Minibinder design against an actinomycete polyketide cyclase/dehydrase/lipid transport protein

The starting design was a helical minibinder of 74 residues, set against a polyketide cyclase/dehydrase/lipid transport protein from Actinomycetes. All structures and binding outcomes here were computed, not measured.

Target sequence: MNVVLTGKLTVARPPEQAFELFTARGEERWVPGWQPRFPAPAPDDSAPGTVFETSADGRTTTWVVADRTPGRRVRYARVLPGVTAGTVTVELAEGAGGHSDVTVTYELTALTAAAEPELREFAAGYAGMLRHWSDAIAAALTEMDGGE

Starting binder sequence: SKFLEGFPGFPPFFSSEMKKLIKEVVEMLEEKGVDPDDPQVARLIYKALRKLPGASPEKKVEFILRELKRLRKK

Computed backbone of the complex, before any changes:
Amino acid sequence: MNVVLTGKLTVARPPEQAFELFTARGEERWVPGWQPRFPAPAPDDSAPGTVFETSADGRTTTWVVADRTPGRRVRYARVLPGVTAGTVTVELAEGAGGHSDVTVTYELTALTAAAEPELREFAAGYAGMLRHWSDAIAAALTEMDGGE
Amino acid sequence: SKFLEGFPGFPPFFSSEMKKLIKEVVEMLEEKGVDPDDPQVARLIYKALRKLPGASPEKKVEFILRELKRLRKK
Repeated sequence: MNVVLTGKLTVARPPEQAFELFTARGEERWVPGWQPRFPAPAPDDSAPGTVFETSADGRTTTWVVADRTPGRRVRYARVLPGVTAGTVTVELAEGAGGHSDVTVTYELTALTAAAEPELREFAAGYAGMLRHWSDAIAAALTEMDGGE
Repeated sequence: SKFLEGFPGFPPFFSSEMKKLIKEVVEMLEEKGVDPDDPQVARLIYKALRKLPGASPEKKVEFILRELKRLRKK
């Protein structure tokens, strides 16, 4: 089973600033519980070839930065062993009023038949996930602007 | 609520514990007549999760209600 899911959100920052929210460390600013770990030193955490890990429920996802165009695009390969593998691509374009139009694409393959029901549920909820991203980012940006 | 319907069951950055916590917070807000599908409320839920990571669901709801009153008085 393979899915390709594309959706959009708006970020209230121009692309150069909005891009910083979609790096491994940048996501700490708005993703609750996000704690990327770097097995090797990674001063530039979005440089192609950079590896980081995240964990939930005793399972570890490995992420590799596949490519990057600063301020415009970043692509990650990700593997959750025995469950899913694929890519996440974030693309940014200038939007109205100094905002960014952000396109997020998940391409995932279930590595076992047991993972297929959860992948179907992820696909069905994808638009809602991006609404949650938008709300979480908006909350974080409001705090930065207001000093809290 | 649509908040819970769009909440992803698969993304690895939300643990089962985090999902359960969010469900409890949303249900308590609904019990108090607060609409979690209101974008202002949704943003406050995320703020509470980041600012009060060790706090109980009850303390998170108290924070959300306080912040909501403050924002709506402007």

The binder's first and third helices both reached target His132, and the third also lay along Asp135, Ala136 and Ala139. The loop after its first helix placed Phe13 and Phe14 against a target loop carrying Val31, Pro32 and Trp34. Binder Ser16 hydrogen-bonded to target Asp57.

1. Phe10Trp enlarged a first-helix ring that had rested on target Val83, Thr84, Glu118 and Phe122. Think of it as neutral for predicted binding. The tryptophan kept those neighbors and added Leu119, while binder Pro11 left target Phe122, so gain and loss may have cancelled. The starting design was retained.

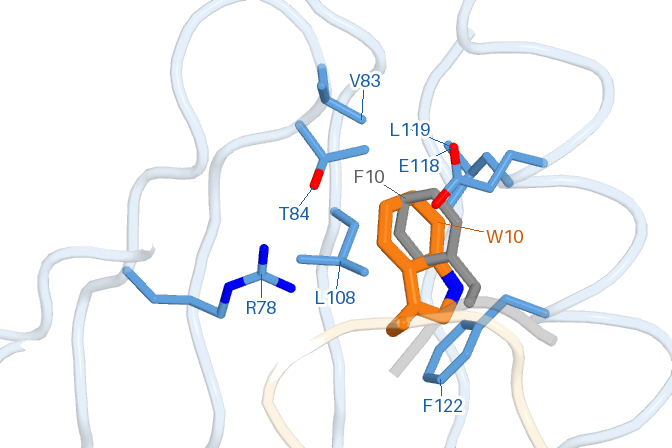
Phe10Trp near target Val83, Leu119 and Phe122, with the old side chain gray, the new one orange and target residues blue. Dashes in these pictures mark polar contacts in a single prediction; the text goes by what most predictions agree on, which may be fewer bonds.

2. Phe10Trp/Tyr46Phe/Arg50Val added two third-helix substitutions to the same tryptophan. Tyr46 had hydrogen-bonded to target His132, and Arg50 had touched Trp30 and paired with Glu143. With this mutant, predicted binding improved, and all three substitutions were carried forward. Trp10 now occupied a different site, against target Val31, Met129, His132 and Trp133. Phe46 kept the tyrosine's packing without its hydrogen bond, and Val50 met target Trp30 and Pro32. Nonpolar burial probably outweighed the lost polar bonds, though no single substitution could be credited.

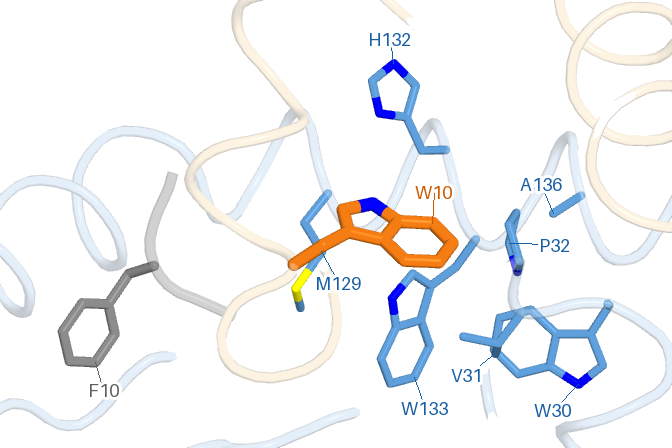
Phe10Trp near target Val31, Met129, His132 and Trp133, with the old binder laid onto the new pose.

3. Pro12Ile/Phe14Met changed loop residues that had touched target Thr61 and Pro32, respectively. The variant showed greatly reduced predicted binding and was dropped. No reliable placement emerged. The loop may have needed the proline's stiffness, the flat ring against Pro32, or both.

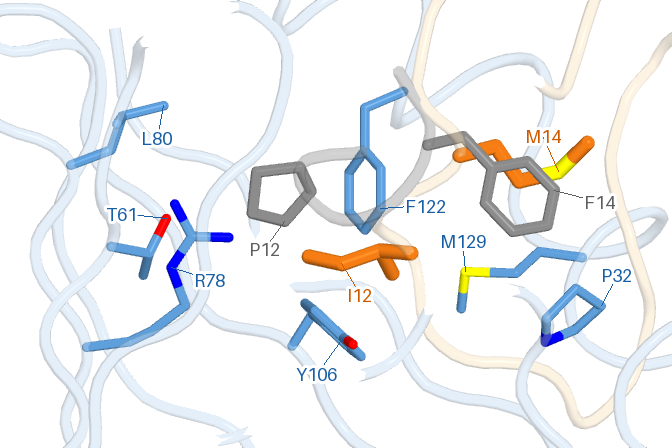
Pro12Ile/Phe14Met laid onto the earlier pose, near target Pro32 and Thr61.

4. Ser15Arg/Ser16Gln/Arg43Lys altered the loop and the second and third helices. Ser15 had grazed target Ala56 and Asp57, Ser16 had hydrogen-bonded to Asp57, and Arg43 had lain on Asp135 and Ala138. The mutant is worth a look because it severely impaired predicted binding, and it was discarded. Its position on the target was uncertain, but longer side chains may have crowded Asp57.

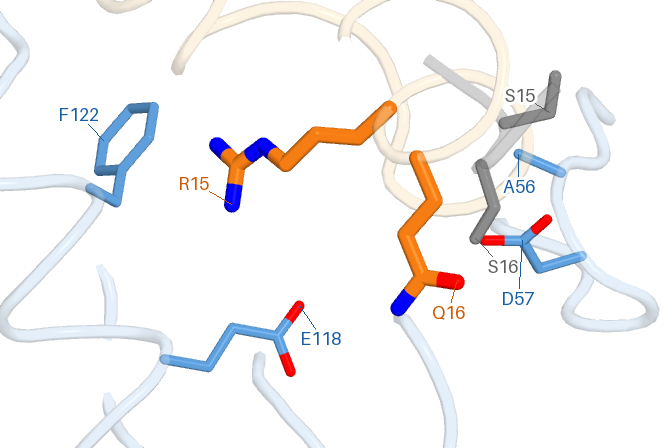
Ser15Arg/Ser16Gln laid onto the earlier pose, near target Ala56 and Asp57.

5. Ser15Arg was then made alone, replacing the serine beside target Ala56 and Asp57. The binder's modelled hold loosened sharply, so the serine stayed. The arginine leaned on Ala56 and formed no salt bridge with Asp57. This substitution could have accounted for the previous result, perhaps because this end of the loop needed a small residue.

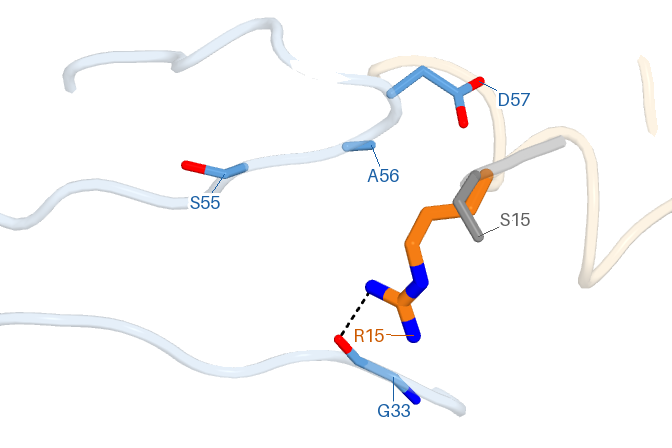
Ser15Arg near target Ala56 and Asp57.

6. Arg43His/Val50Ile changed third-helix residues that had touched target Asp135 and Ala138, and Trp30 and Pro32, respectively. Think of the pair as a major downgrade to predicted binding, and one that was not kept. His43 lost Asp135, Ile50 only skimmed Trp30 and its surroundings, and binder Phe46 came off target Pro32. Losing the positive charge or adding bulk may have unseated the helix.

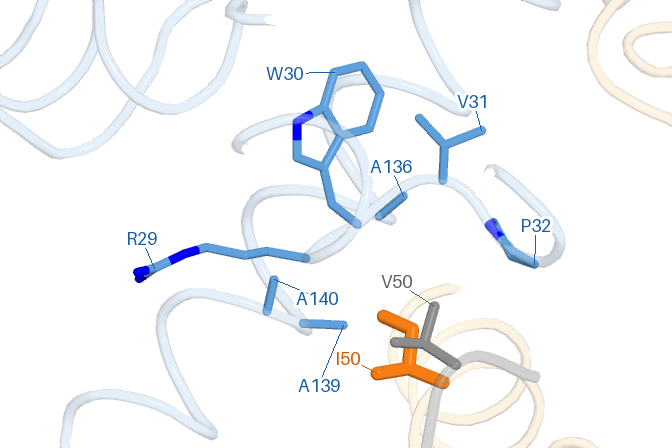
Val50Ile near target Trp30, Pro32 and Ala136.

7. Arg43Phe/Lys51Ala removed two third-helix charges, one beside target Asp135 and one paired with Glu143. With this mutant, predicted binding weakened greatly, and it was set aside. The model could not place it convincingly. These acidic target residues plausibly favored positive partners.

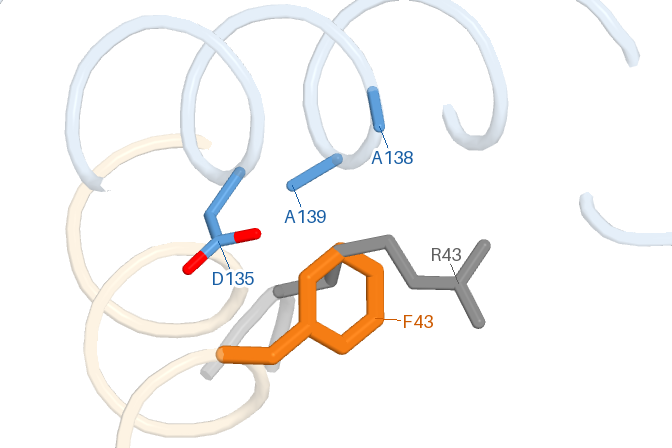
Arg43Phe near target Asp135, Ala138 and Ala139.

8. Phe13Ile/Ser15Met changed the loop where Phe13 had contacted target Val31, Trp34 and Trp63, and Ser15 had brushed Ala56 and Asp57. The variant showed much lower predicted binding and was dropped. Ile13 missed Trp63, Met15 rested on Ala56, and binder Met18 left target Pro32. A poorer fill of the aromatic site, bulk at position 15, or both could have been responsible.

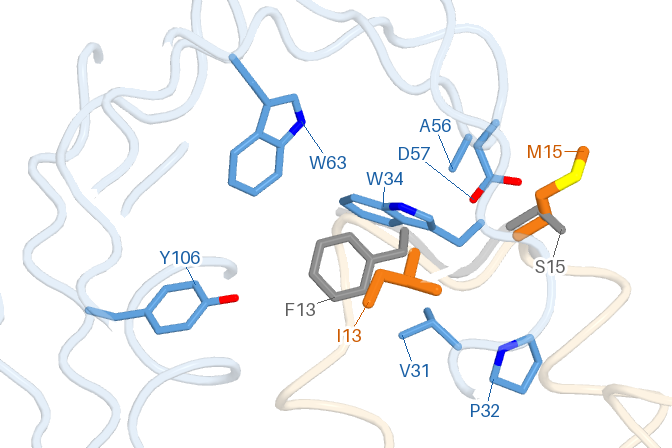
Phe13Ile/Ser15Met near target Val31, Trp34, Ala56 and Trp63.

9. Pro12Phe/Lys51Glu replaced the loop proline on target Thr61 and reversed the third-helix charge facing Glu143. It is worth a look because predicted binding fell steeply, and the best design so far stood. No dependable arrangement was found. Charge repulsion and a floppier loop were both possible causes.

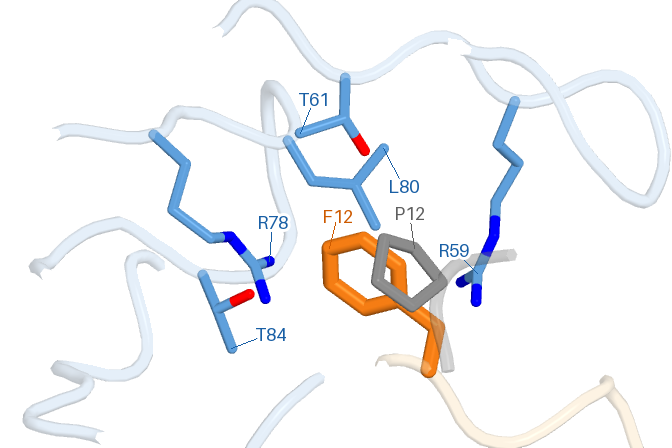
Pro12Phe near target Thr61, Arg78 and Leu80.

10. Phe3Leu/Trp10Lys/Ser15Tyr replaced the first-helix rings on target His132 and in the Val31, Met129 and Trp133 site, plus the serine near Asp57. The predicted hold on the target became far looser, and the mutant was discarded. Its docking was unresolved. Lysine would probably have suited that largely nonpolar site poorly, and position 15 had again been enlarged.

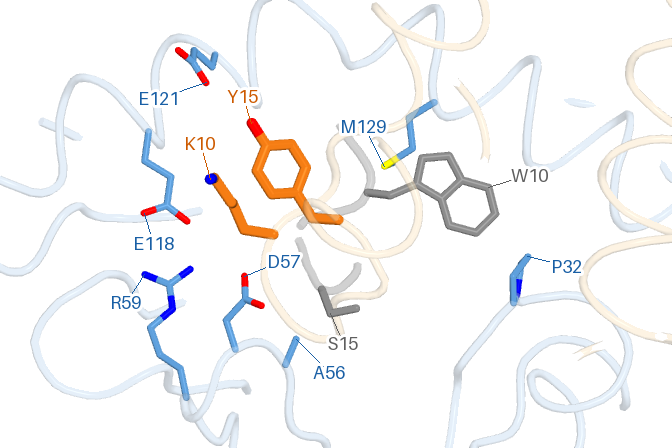
Trp10Lys/Ser15Tyr laid onto the earlier pose, near target Ala56, Asp57 and Met129.

11. Phe3Leu/Phe13Tyr/Arg70Trp changed the ring on target His132, the ring among Val31, Trp34 and Trp63, and a fourth-helix arginine hydrogen-bonded to the backbone of Glu148. Think of it as a large downgrade to predicted binding, so none was kept. Leu3 preserved the His132 contacts, but neither Tyr13 nor Trp70 found a stable partner. The tyrosine's hydroxyl may have been hard to bury, although its effect was not isolated.

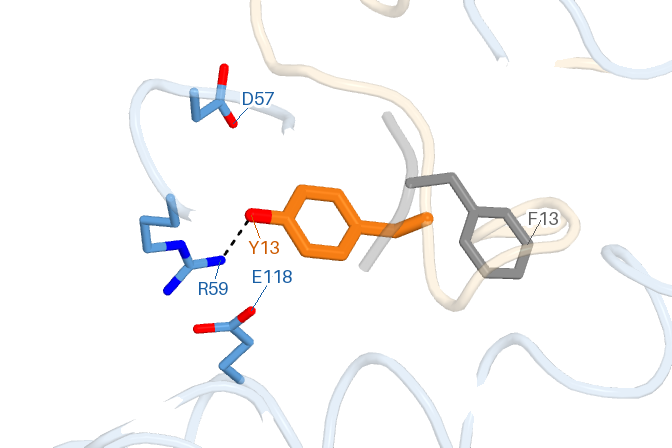
Phe13Tyr with target Asp57, Arg59 and Glu118, and the old binder laid onto the new pose.

12. Phe7Leu/Met18Leu changed a first-helix residue on target His132 and a second-helix residue on Pro32. With the pair, predicted binding improved, making this the best design so far. Leu7 only grazed His132, Leu18 stayed on Pro32, and binder Phe46 lost target Asp135. The contacts did not explain the gain, though leucine's preference for helices may have helped.

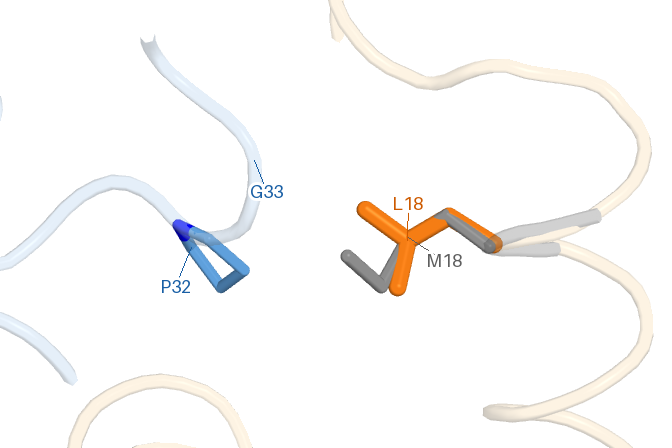
Met18Leu near target Pro32 and Gly33.

13. Phe3Thr/Lys51Tyr replaced the first-helix ring on target His132 and the third-helix lysine paired with Glu143. The variant showed sharply reduced predicted binding and was dropped. Thr3 kept the backbone hydrogen bond but lost the packing. Tyr51 traded the salt bridge for a hydrogen bond to the backbone of target Arg29, and binder Trp10 left target Val31. Thinner nonpolar contact along the first helix may have contributed.

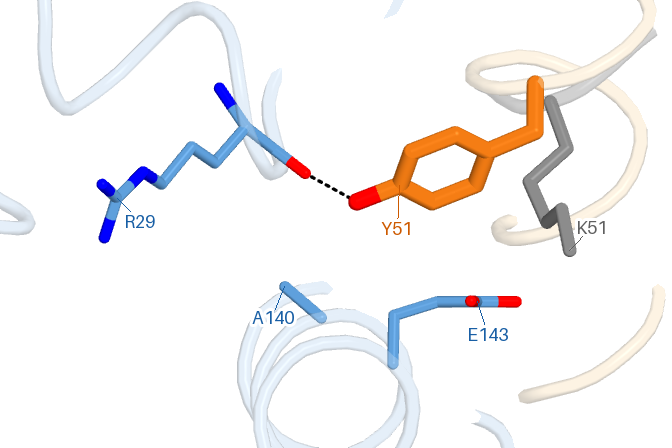
Lys51Tyr near target Arg29, Ala140 and Glu143.

14. Leu7His/Gly9Leu/Phe46Asn changed the first and third helices. Leu7 had skimmed target His132, Gly9 had lain near Gly125 and Met129, and Phe46 had covered Pro32, His132 and Ala136. The mutant is worth a look because it greatly impaired predicted binding, and it was not kept. His7 remained peripheral, Leu9 reached His132, and Asn46 left His132 while hydrogen-bonding to the backbone of target Trp30. Binder Phe3 lost its hydrogen bond and Trp10 lost target Met129, suggesting that the first helix had shifted.

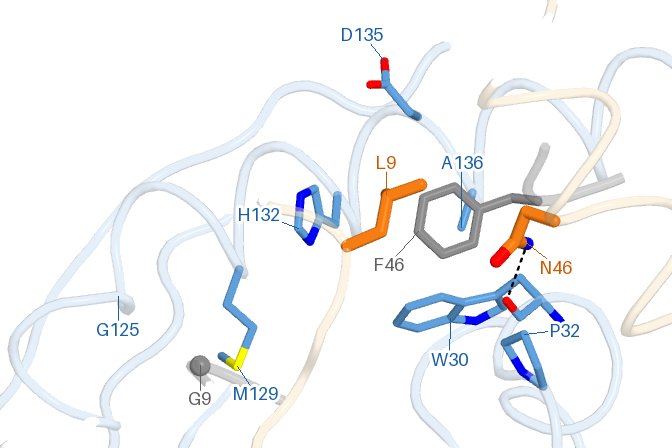
Phe46Asn/Gly9Leu near target Trp30, Pro32, Met129 and His132.

15. Pro11Ser replaced the loop proline that had rested on target Phe122 and Met129. The binder's predicted hold tightened greatly, and the serine was carried forward. Ser11 itself made little contact, but binder Pro12 now met target Tyr106 and Phe122, and Phe13 gained Trp133. A more flexible backbone probably let these neighbors settle among the target's aromatic rings. Binder Lys51 lost its packing on target Glu143, so that contact appeared dispensable.

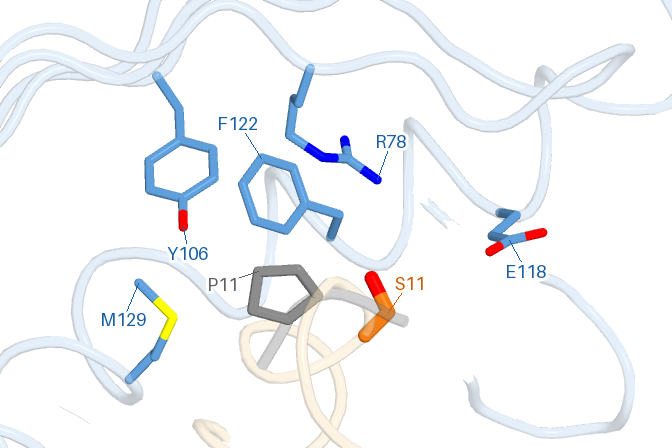
Pro11Ser near target Tyr106, Glu118, Phe122 and Met129.

16. Phe13Pro removed the loop ring lying among target Val31, Trp34, Tyr106 and Trp133. Think of it as a severe downgrade to predicted binding, so Phe13 stayed. Pro13 only brushed target Ala56, and binder Pro12 lost Tyr106 and Phe122. New hydrogen bonds from Ser11 to target Arg78 and Tyr106 apparently could not make up for the vacated aromatic site.

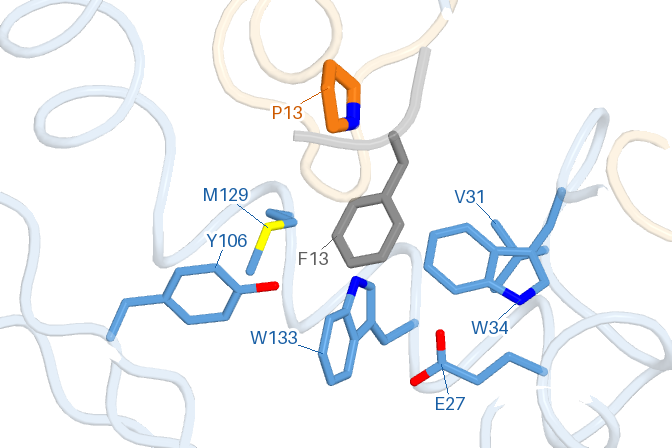
Phe13Pro with target Val31, Trp34, Tyr106 and Trp133.

17. Pro8Lys/Lys23Arg/Lys60Leu changed a first-helix proline on target Glu121 and two residues, in the second and fourth helices, with no lasting target contact. With this mutant, predicted binding held about steady, and it was not adopted. Lys8 touched Glu121 without forming a salt bridge, the other two stayed clear, and loop contacts shifted somewhat. These positions probably contributed little.

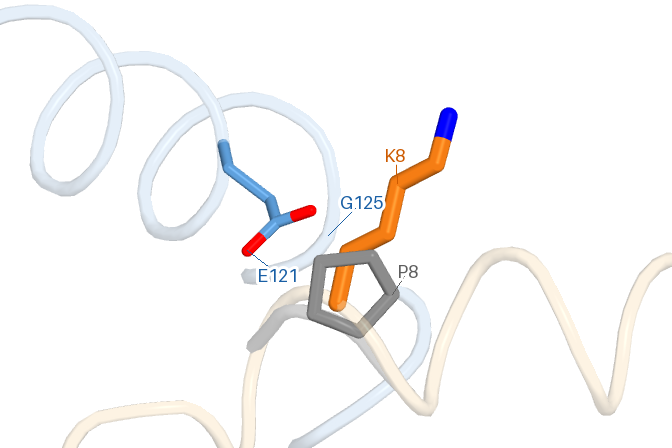
Pro8Lys near target Glu121 and Gly125.

The best design overall was mutant 15, carrying Phe7Leu/Phe10Trp/Pro11Ser/Met18Leu/Tyr46Phe/Arg50Val. It was predicted to bind far better than the starting design, with a confidently modelled interface.

Final binder sequence: SKFLEGLPGWSPFFSSELKKLIKEVVEMLEEKGVDPDDPQVARLIFKALVKLPGASPEKKVEFILRELKRLRKK

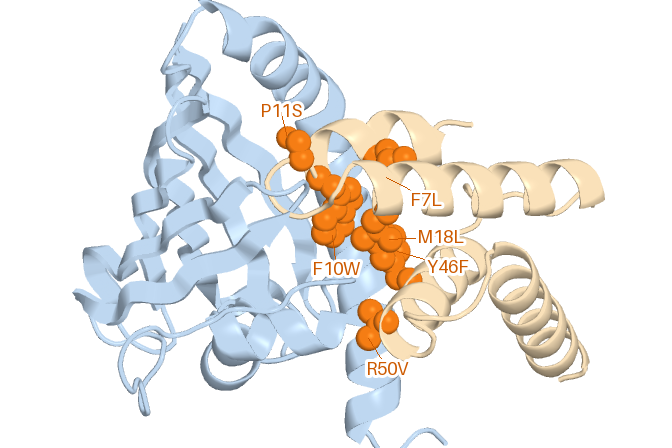
The final complex, with the target pale blue, the binder pale orange and side chains that differ from the start as orange spheres.

The predictions favored a binder that covered this target's aromatic and nonpolar surface. Binder Trp10 lay against target Val31, Met129, His132 and Trp133, and Phe13 among Val31, Trp34, Tyr106 and Trp133. Serine at position 11 was preferred to proline, with Pro12 kept against target Tyr106 and Phe122. Nonpolar side chains at binder positions 14, 18, 46, 49 and 50 surrounded target Pro32, while Phe3 and Phe46 lay on His132. Polar support came from binder Ser16 at target Asp57, Arg43 at Asp135 and Lys47 at Glu143.

The clearest things to avoid, by prediction, were proline at binder position 13 and arginine at 15. Other replacements of Phe13, other large residues at 15, and replacements of Pro12, Arg43 or Lys51 were also disfavored, but were seen only in combination with other substitutions.